Mutating a minibinder against a UPF0033 domain-containing protein

The target was a UPF0033 domain-containing protein from Thermosynechococcus, taken as this sequence: METLDLRGTPCPLNFVRTKLRLQQLPPQQPLEVWLDAGEPIEQVPDSLRMAGYEVLRIEPRQDYFALQVQRPA

The starting design was a minibinder of 89 residues: SVFEEMERSFERFLESFKNFLKEAKELGYSKEQLLSAADAFTIMFEVRLKFIAKKGKSKSKRALELFEELLERFKEELERLIEEYAKQN

Predicted starting complex, target first:
């Protein structure tokens, strides 16, 4: 599973980069994204869902969040 | 106020897109990539406006009208900026 580290990247650029990377991946191939607490984890998952992506899981880590997301079939 | 927060978010996101375009010129982004990025900026701007409205508990007709106005203006500005980019490249 590919990992995209977006810690330190503010909204909206963190979502933009996630979407652009997902468009290069086949449907149903997961991407793991690392996001800071606060605005990033509060808003990027909702933005992904609105865009029609599938948010598979959100795992809290010690000082960030790991988000797993994919394009739908 | 909710209205002031929505206006500030419009300016913040628009400025962020302008900075993104500077990067796009350096990296040689295609028009297709710019349109996809603009769609992403617009989606997250809409999420941000919904968050501001929910947090402020403002569901008034005036707040909904500003929401719709700002979202439409945002889309129009991004289209204009992409067309300017296309003319220069």
């Amino acid at each position: 599973m590919e990992t995209l580290d977006l810690r330190g990247t503010p909204c909206p650029l963190n979502f933009v980069r996630t979407k652009l990377r997902l468009q290069q991946l086949p449907p149903q191939q997961p991407l793991e994204v690392w996001l800071d607490a606060g605005e990033p984890i509060e808003q990027v998952p909702d933005s992904l869902r609105m865009a029609g992506y599938e948010v598979l899981r959100i795992e809290p880590r010690q000082d960030y969040f790991a988000l797993q997301v994919q394009r739908p079939a | 106020s909710v209205f002031e927060e929505m206006e500030r978010s419009f300016e913040r996101f628009l400025e962020s897109f302008k900075n993104f375009l500077k990067e796009a010129k350096e990296l040689g982004y295609s028009k297709e990539q710019l349109l996809s990025a603009a769609d992403a900026f617009t989606i997250m701007f809409e999420v941000r406006l919904k968050f501001i409205a929910k947090k402020g508990k403002s569901k008034s007709k005036r707040a909904l009208e500003l929401f719709e106005e700002l979202l439409e203006r945002f889309k129009e500005e991004l289209e204009r900026l992409i067309e300017e980019y296309a003319k220069q490249n």

The site lay mainly on two helical stretches of the target. One, just after the loop residue C11, ran from P12 to Q23 and offered the nonpolar P12, F15 and V16 alongside the basic R17 and K19. The other ran from E39 to A51 and mixed acidic and polar side chains, including Q43 and S47, with the nonpolar M50. The binder met this surface with its first two helices, the second supplying most of the contacting residues.

Every structure and outcome we will look at was predicted by a model, and none was verified by measurement. Each step made one mutation in the parent sequence, meaning the best design up to that point.

1. We begin with A40P, in the binder's second helix, where the alanine had rested against target F15, V16 and K19. Binding-wise, the variant was predicted to be impaired, and it was set aside. Proline kept the same neighbors, but binder S36 and D39 lost their hydrogen bonds and salt bridge to target K19. Proline cannot donate a backbone hydrogen bond, so it probably distorted the preceding helical turn.

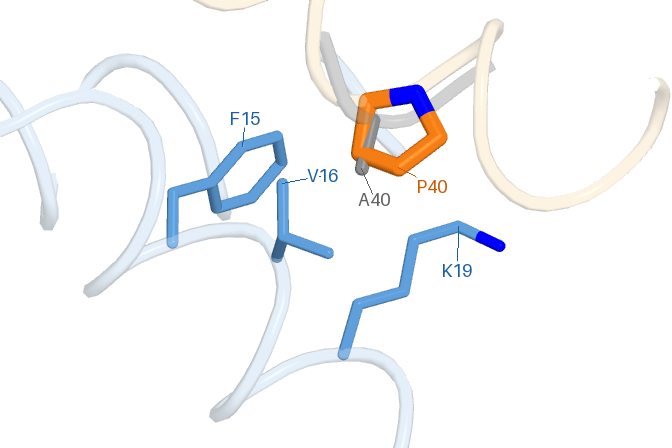
A40P is shown with target F15, V16 and K19, with the old side chain in gray, the new one in orange and the target's residues in blue. In every panel, a dashed line is a polar contact in that particular model; the text follows the consensus of the predictions, so the two can differ.

2. M44N changed a second-helix methionine that lay among target C11, P12, F15, Q43 and V44. In the model, it seemed to enhance affinity, and the variant became the parent sequence. Asparagine still touched target P12 and F15 and added a hydrogen bond to target S47, although binder S36 lost its bonds to target K19. Giving the target's serine a polar partner was plausibly worth more than the methionine's wider reach.

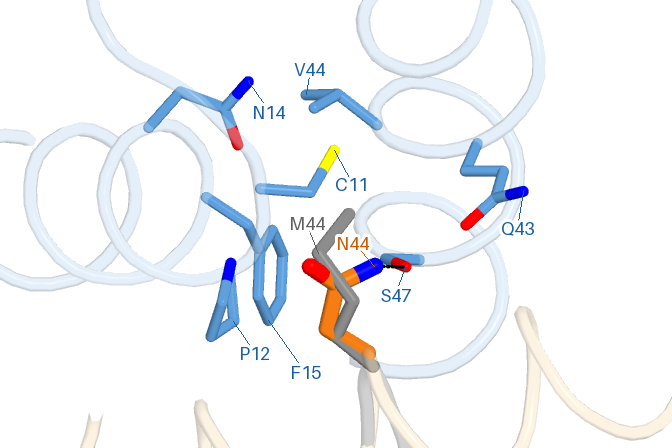
M44N is shown among target C11, P12, F15, Q43, V44 and S47.

3. F51A removed a ring, farther along the second helix, that had leaned on target E42. Now, when it came to this mutation, predicted binding stayed about where it was, and the parent sequence was kept. Alanine only grazed target Q43. A phenyl ring is no natural partner for a glutamate, so the lost contact had probably contributed little.

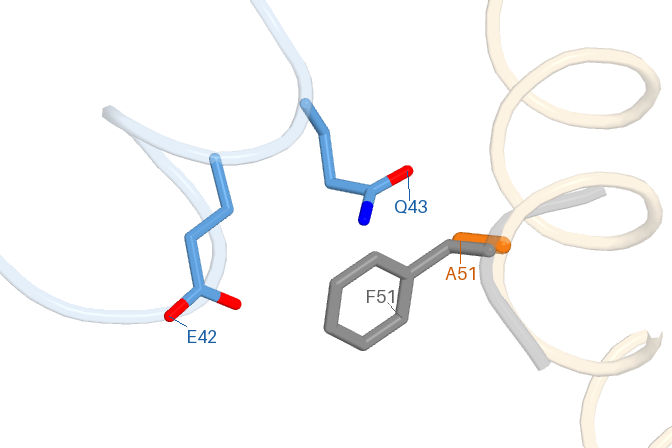
F51A is shown beside target E42 and Q43.

4. R12N took us to the first helix, where the arginine made a salt bridge with target E39 and a hydrogen bond to the backbone of target C11. The variant was predicted to perform worse than the parent sequence and was dropped. Asparagine had no lasting contact with the target, though binder S36 regained a bond to target K19. The short, neutral amide presumably lacked both the reach and the charge to stand in for arginine.

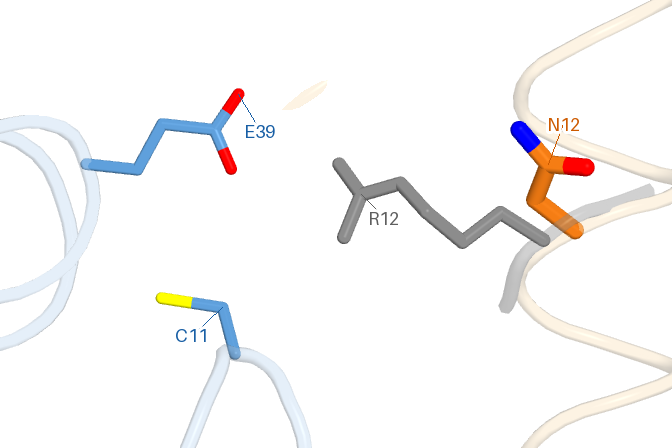
R12N is shown with target C11 and E39.

5. Next door, F13S replaced a phenylalanine that sat against target P12. With this mutation, the binder was expected to bind far less strongly, so phenylalanine stayed. Serine did not engage the target, binder S16 came off target P12, and binder R12 lost its links to target C11 and E39. A restored bond from binder S36 to target K19 did not compensate. Aromatic rings pair well with proline, and this one likely held its whole stretch of helix in position.

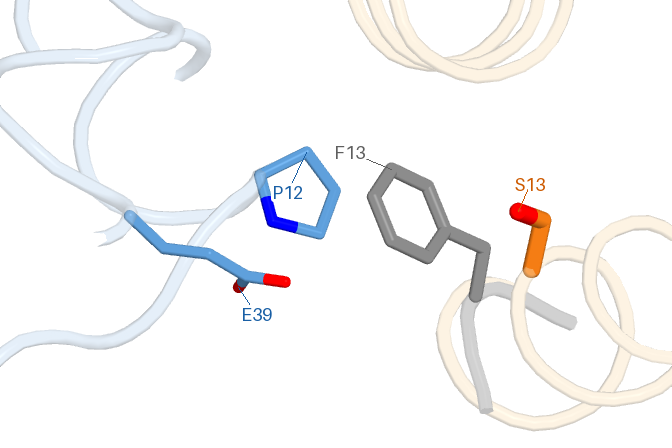
F13S is shown with target P12 and E39.

6. I43M altered a second-helix isoleucine nestled among target F15, S47, M50 and A51. Once it was made, the binder was predicted to bind much worse, and the change was discarded. Methionine kept those neighbors except for target S47, while binder A40 parted from target K19 and binder K50 from target M50. The longer, unbranched chain may have fitted poorly and shifted the helix.

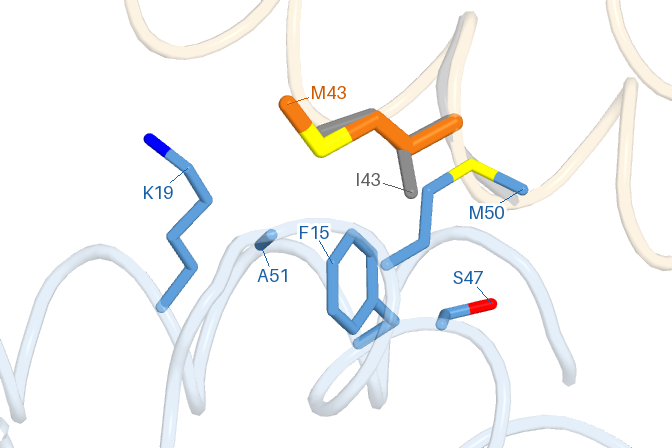
I43M is shown among target F15, K19, S47, M50 and A51.

7. S16G removed a small first-helix side chain that touched target P12. In terms of computed binding, the variant was impaired, and it went no further. Glycine made no persistent contact, and binder A40 lost touch with target K19, although binder S36 bonded to that lysine again. The cost could have come from uncovering the target's proline, from glycine's tendency to loosen helices, or both.

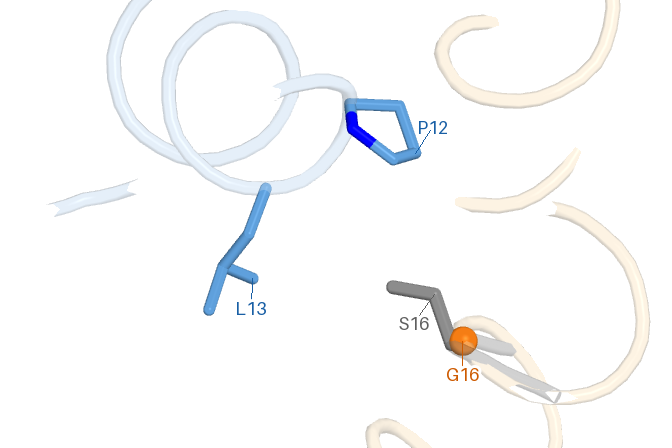
S16G is shown near target P12 and L13.

8. F41V changed a second-helix phenylalanine that lay against target P12 and V16. It seemed to enhance modelled affinity greatly, and it joined M44N in the parent sequence. Valine touched only target P12, but binder F20 now met target V16, binder S36 hydrogen-bonded to target K19, and binder R48 did so to target Q43. One reading is that the ring had been too bulky, and that a smaller nonpolar group let the surrounding surfaces settle together.

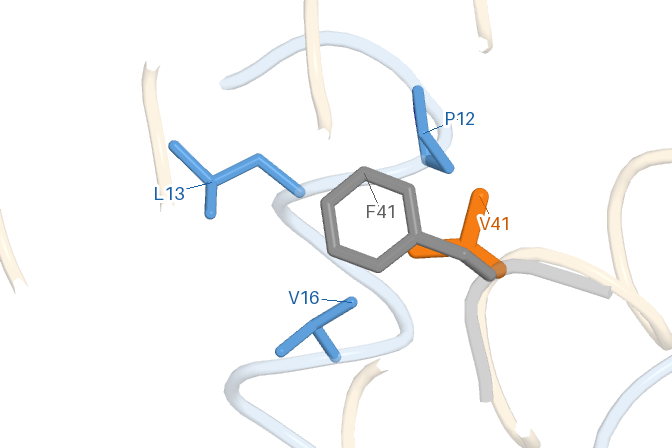
F41V is shown with target P12, L13 and V16.

9. F51H returned to the binder's phenylalanine beside target E42. When it came to predicted binding, things stayed roughly where they were, and so did the parent sequence. Histidine touched target E42 and Q43 and formed a hydrogen bond with target D46. Since neither these additions nor the earlier trimming to alanine made a clear difference, the position looked peripheral.

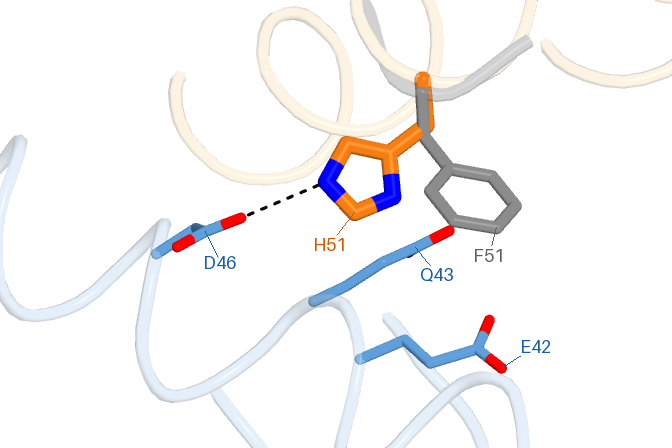
F51H is shown with target E42, Q43 and D46.

10. A37E put a glutamate in the second helix, where alanine had just brushed target V16. Against the target, the variant performed far worse than the parent sequence in the model, and it was rejected. Glutamate reached target L20, but binder F20 and A40 both lost target V16, and binder S36 lost its bond to target Q23. A larger, charged group was probably hard to accommodate against this nonpolar patch.

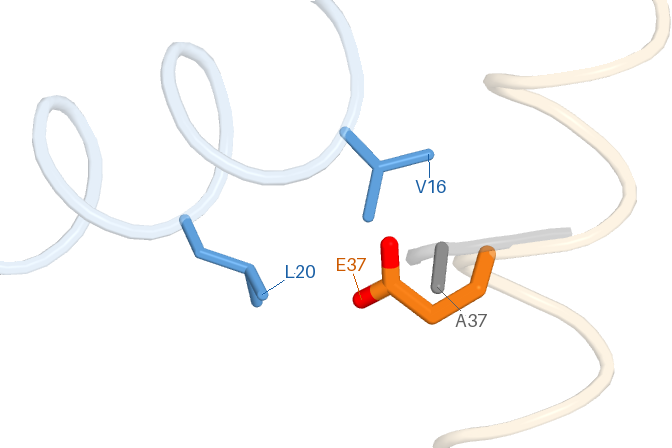
A37E is shown beside target V16 and L20.

11. E46H exchanged a second-helix glutamate that rested on target M50. Mutated this way, the binder was expected to bind about as strongly, and the parent sequence stood. Histidine rested on the same methionine. That contact apparently needed only some side-chain surface, with no requirement for negative charge.

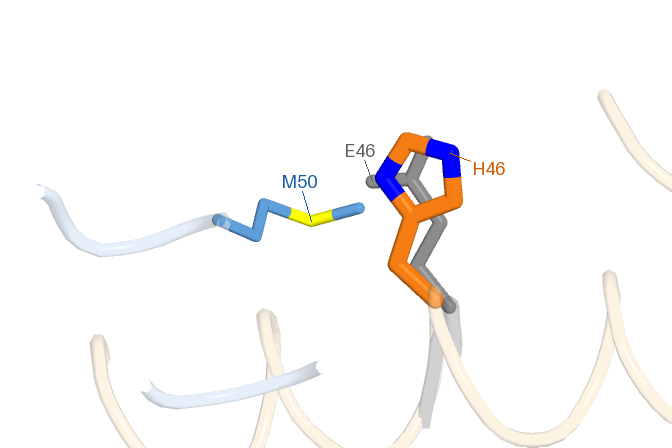
E46H is shown with target M50.

12. R48K replaced a second-helix arginine that formed a salt bridge with target E39 and lay along target Q43, hydrogen-bonding to it. With the mutation made, the binder was predicted to bind about equally well, so arginine was retained. Lysine preserved the salt bridge but left target Q43, which binder F51 now touched. The arginine's bond to that glutamine therefore appeared dispensable.

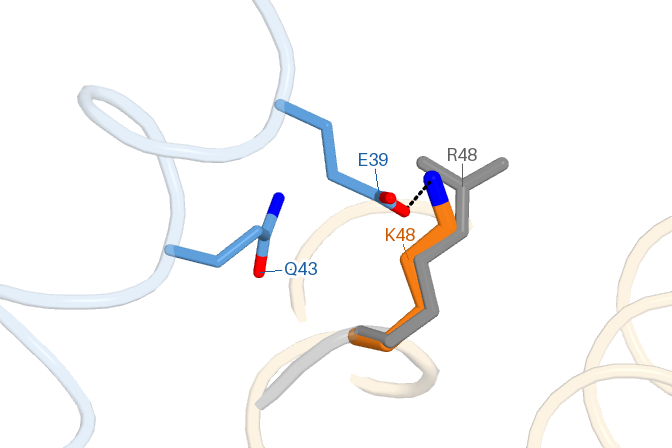
R48K is shown with target E39 and Q43.

13. Q33F came early in the second helix, where glutamine contacted target L20. Binding-wise, the prediction was an impaired variant, which was not kept. Phenylalanine met the same leucine, while binder F20 moved from target V16 to L13 and binder S36 lost its bond to target K19. The ring found no new partner, and its bulk may have nudged this end of the interface out of place.

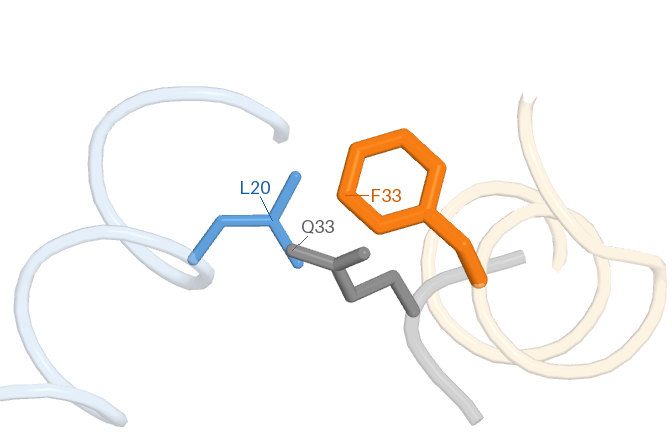
Q33F is shown beside target L20.

14. S36N changed the second-helix serine that hydrogen-bonded to target K19 and Q23. It seemed to diminish computed affinity, and serine remained. Asparagine lay against target Q23 and still bonded to it, but not to the lysine. Because the lysine bond had also vanished in the favorable step 2, its loss is a doubtful explanation alone; the larger side chain may simply have fitted less well.

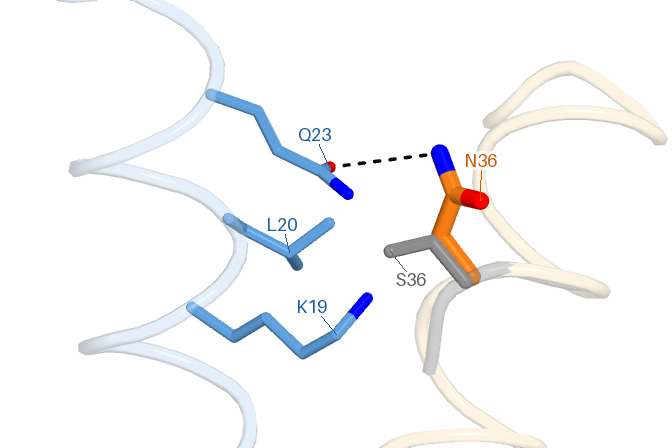
S36N is shown with target K19, L20 and Q23.

15. I43T revisited the binder's isoleucine among target F15, S47, M50 and A51. Now, with threonine there, predicted binding stayed about where it was, and the parent sequence carried on. The new residue lost only target A51, and the bond from binder S36 to target K19 disappeared. Unlike methionine, threonine is compact and branches near the backbone as isoleucine does, which suggested that shape mattered more here than a wholly nonpolar surface.

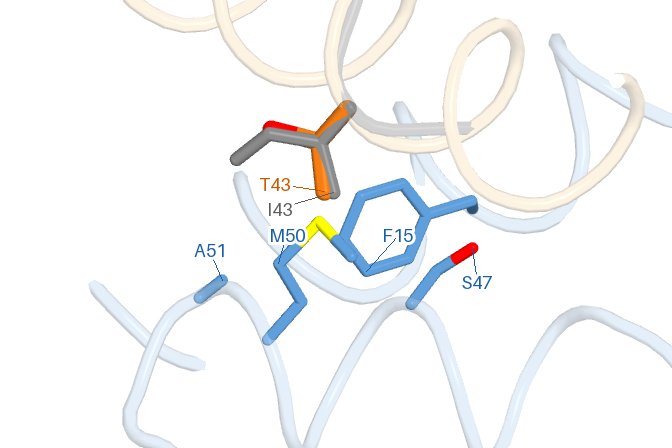
I43T is shown among target F15, S47, M50 and A51.

16. N44H replaced the asparagine from step 2, which touched target P12 and F15 and bonded to target S47. The variant was computed to perform on par with the parent sequence and was not adopted. Histidine kept those interactions and also reached target C11, Q43 and V44, while binder F51 took over from R48 in contacting target Q43. Histidine thus recovered methionine's neighbors with no clear gain, pointing to the hydrogen bond it shared with asparagine as the likely useful feature.

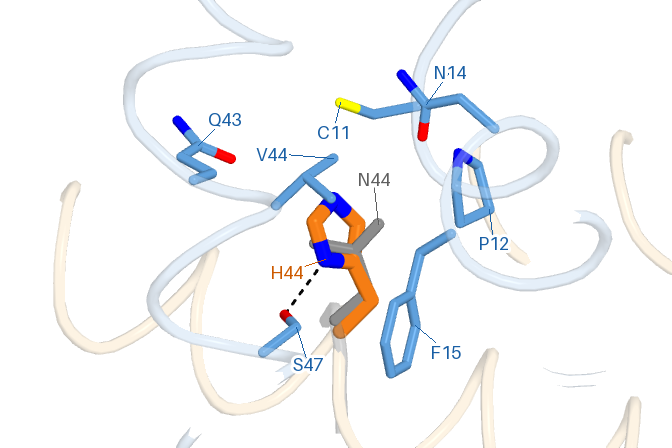
N44H is shown among target C11, P12, F15, Q43, V44 and S47.

17. R48S shortened the binder's arginine that engaged target E39 and Q43 from the second helix. So mutated, the binder was expected to bind just about as strongly, leaving the parent sequence as it was. Serine made no salt bridge and only skimmed target Q43, which gained a hydrogen bond from binder N44. Either that bond compensated, or this salt bridge had been worth little.

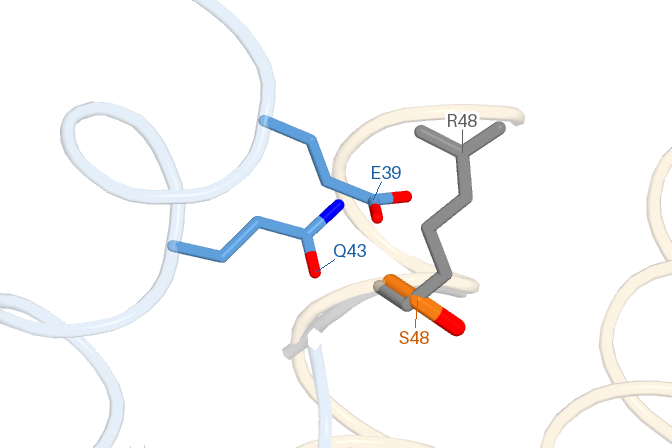
R48S is shown with target E39 and Q43.

18. Y29V moved to a binder loop, where tyrosine had made only glancing contact with target L20. With this change, the binder was modelled as binding about equally well, and tyrosine was kept. Valine had no consistent target contact, and binder F20 lost target V16. Neither contact seemed essential.

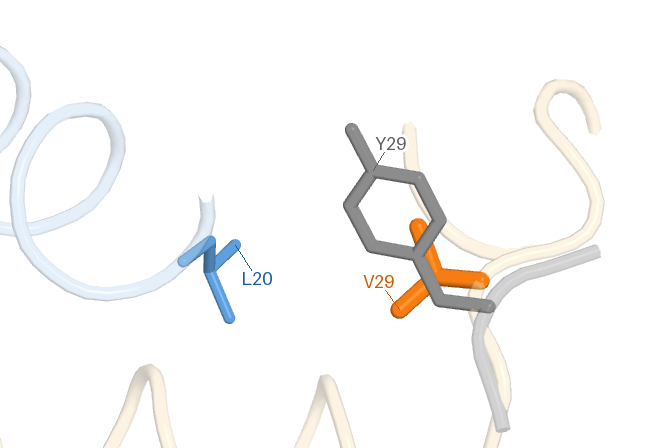
Y29V is shown near target L20.

19. Y29I put isoleucine in place of that same loop tyrosine at the fringe of target L20. Binding-wise, the variant was essentially unchanged in the prediction, and it was not carried forward. Isoleucine also stayed clear of the target, while binder F20 picked up target L13. The loop position probably lay too far out to matter much.

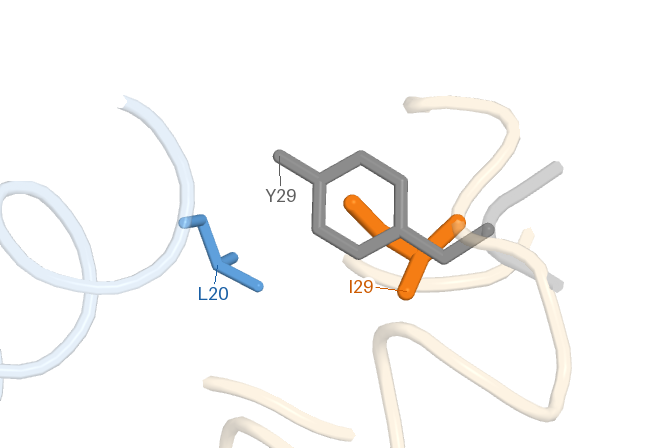
Y29I is shown near target L20.

The best design overall was therefore the one from step 8, carrying M44N and F41V. It was predicted to bind far better than the starting design, and its interface was modelled with confidence.

Its sequence was: SVFEEMERSFERFLESFKNFLKEAKELGYSKEQLLSAADAVTINFEVRLKFIAKKGKSKSKRALELFEELLERFKEELERLIEEYAKQN

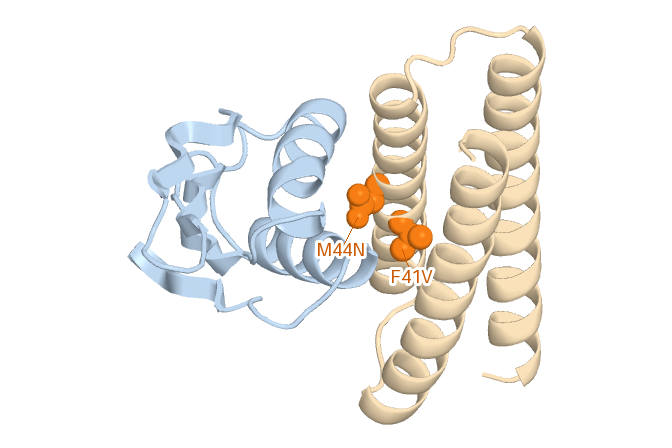
The whole final complex is shown with the target in pale blue, the binder in pale orange and the side chains that differ from the start as orange spheres.

So what did this target want from a binder? At the center, the predictions favored a polar residue at binder position 44, asparagine or histidine, able to hydrogen-bond to target S47 while touching target P12 and F15. Nearby on the binder, they favored valine over a bulky ring at 41, and a compact, branched isoleucine or threonine at 43. From the first helix, they favored binder F13 and S16 against target P12, and binder R12 reaching target E39 and the backbone of target C11. Facing target V16, K19 and Q23, they favored the small binder residues S36, A37 and A40.

Binder positions 29, 46, 48 and 51 tolerated the replacements tried, and extra contacts there brought no clear predicted gain. The predictions argued most strongly against removing the binder's ring at 13, placing glutamate at 37 or using methionine at 43. They also disfavored asparagine at 12 or 36, phenylalanine at 33, and the helix-weakening glycine at 16 and proline at 40.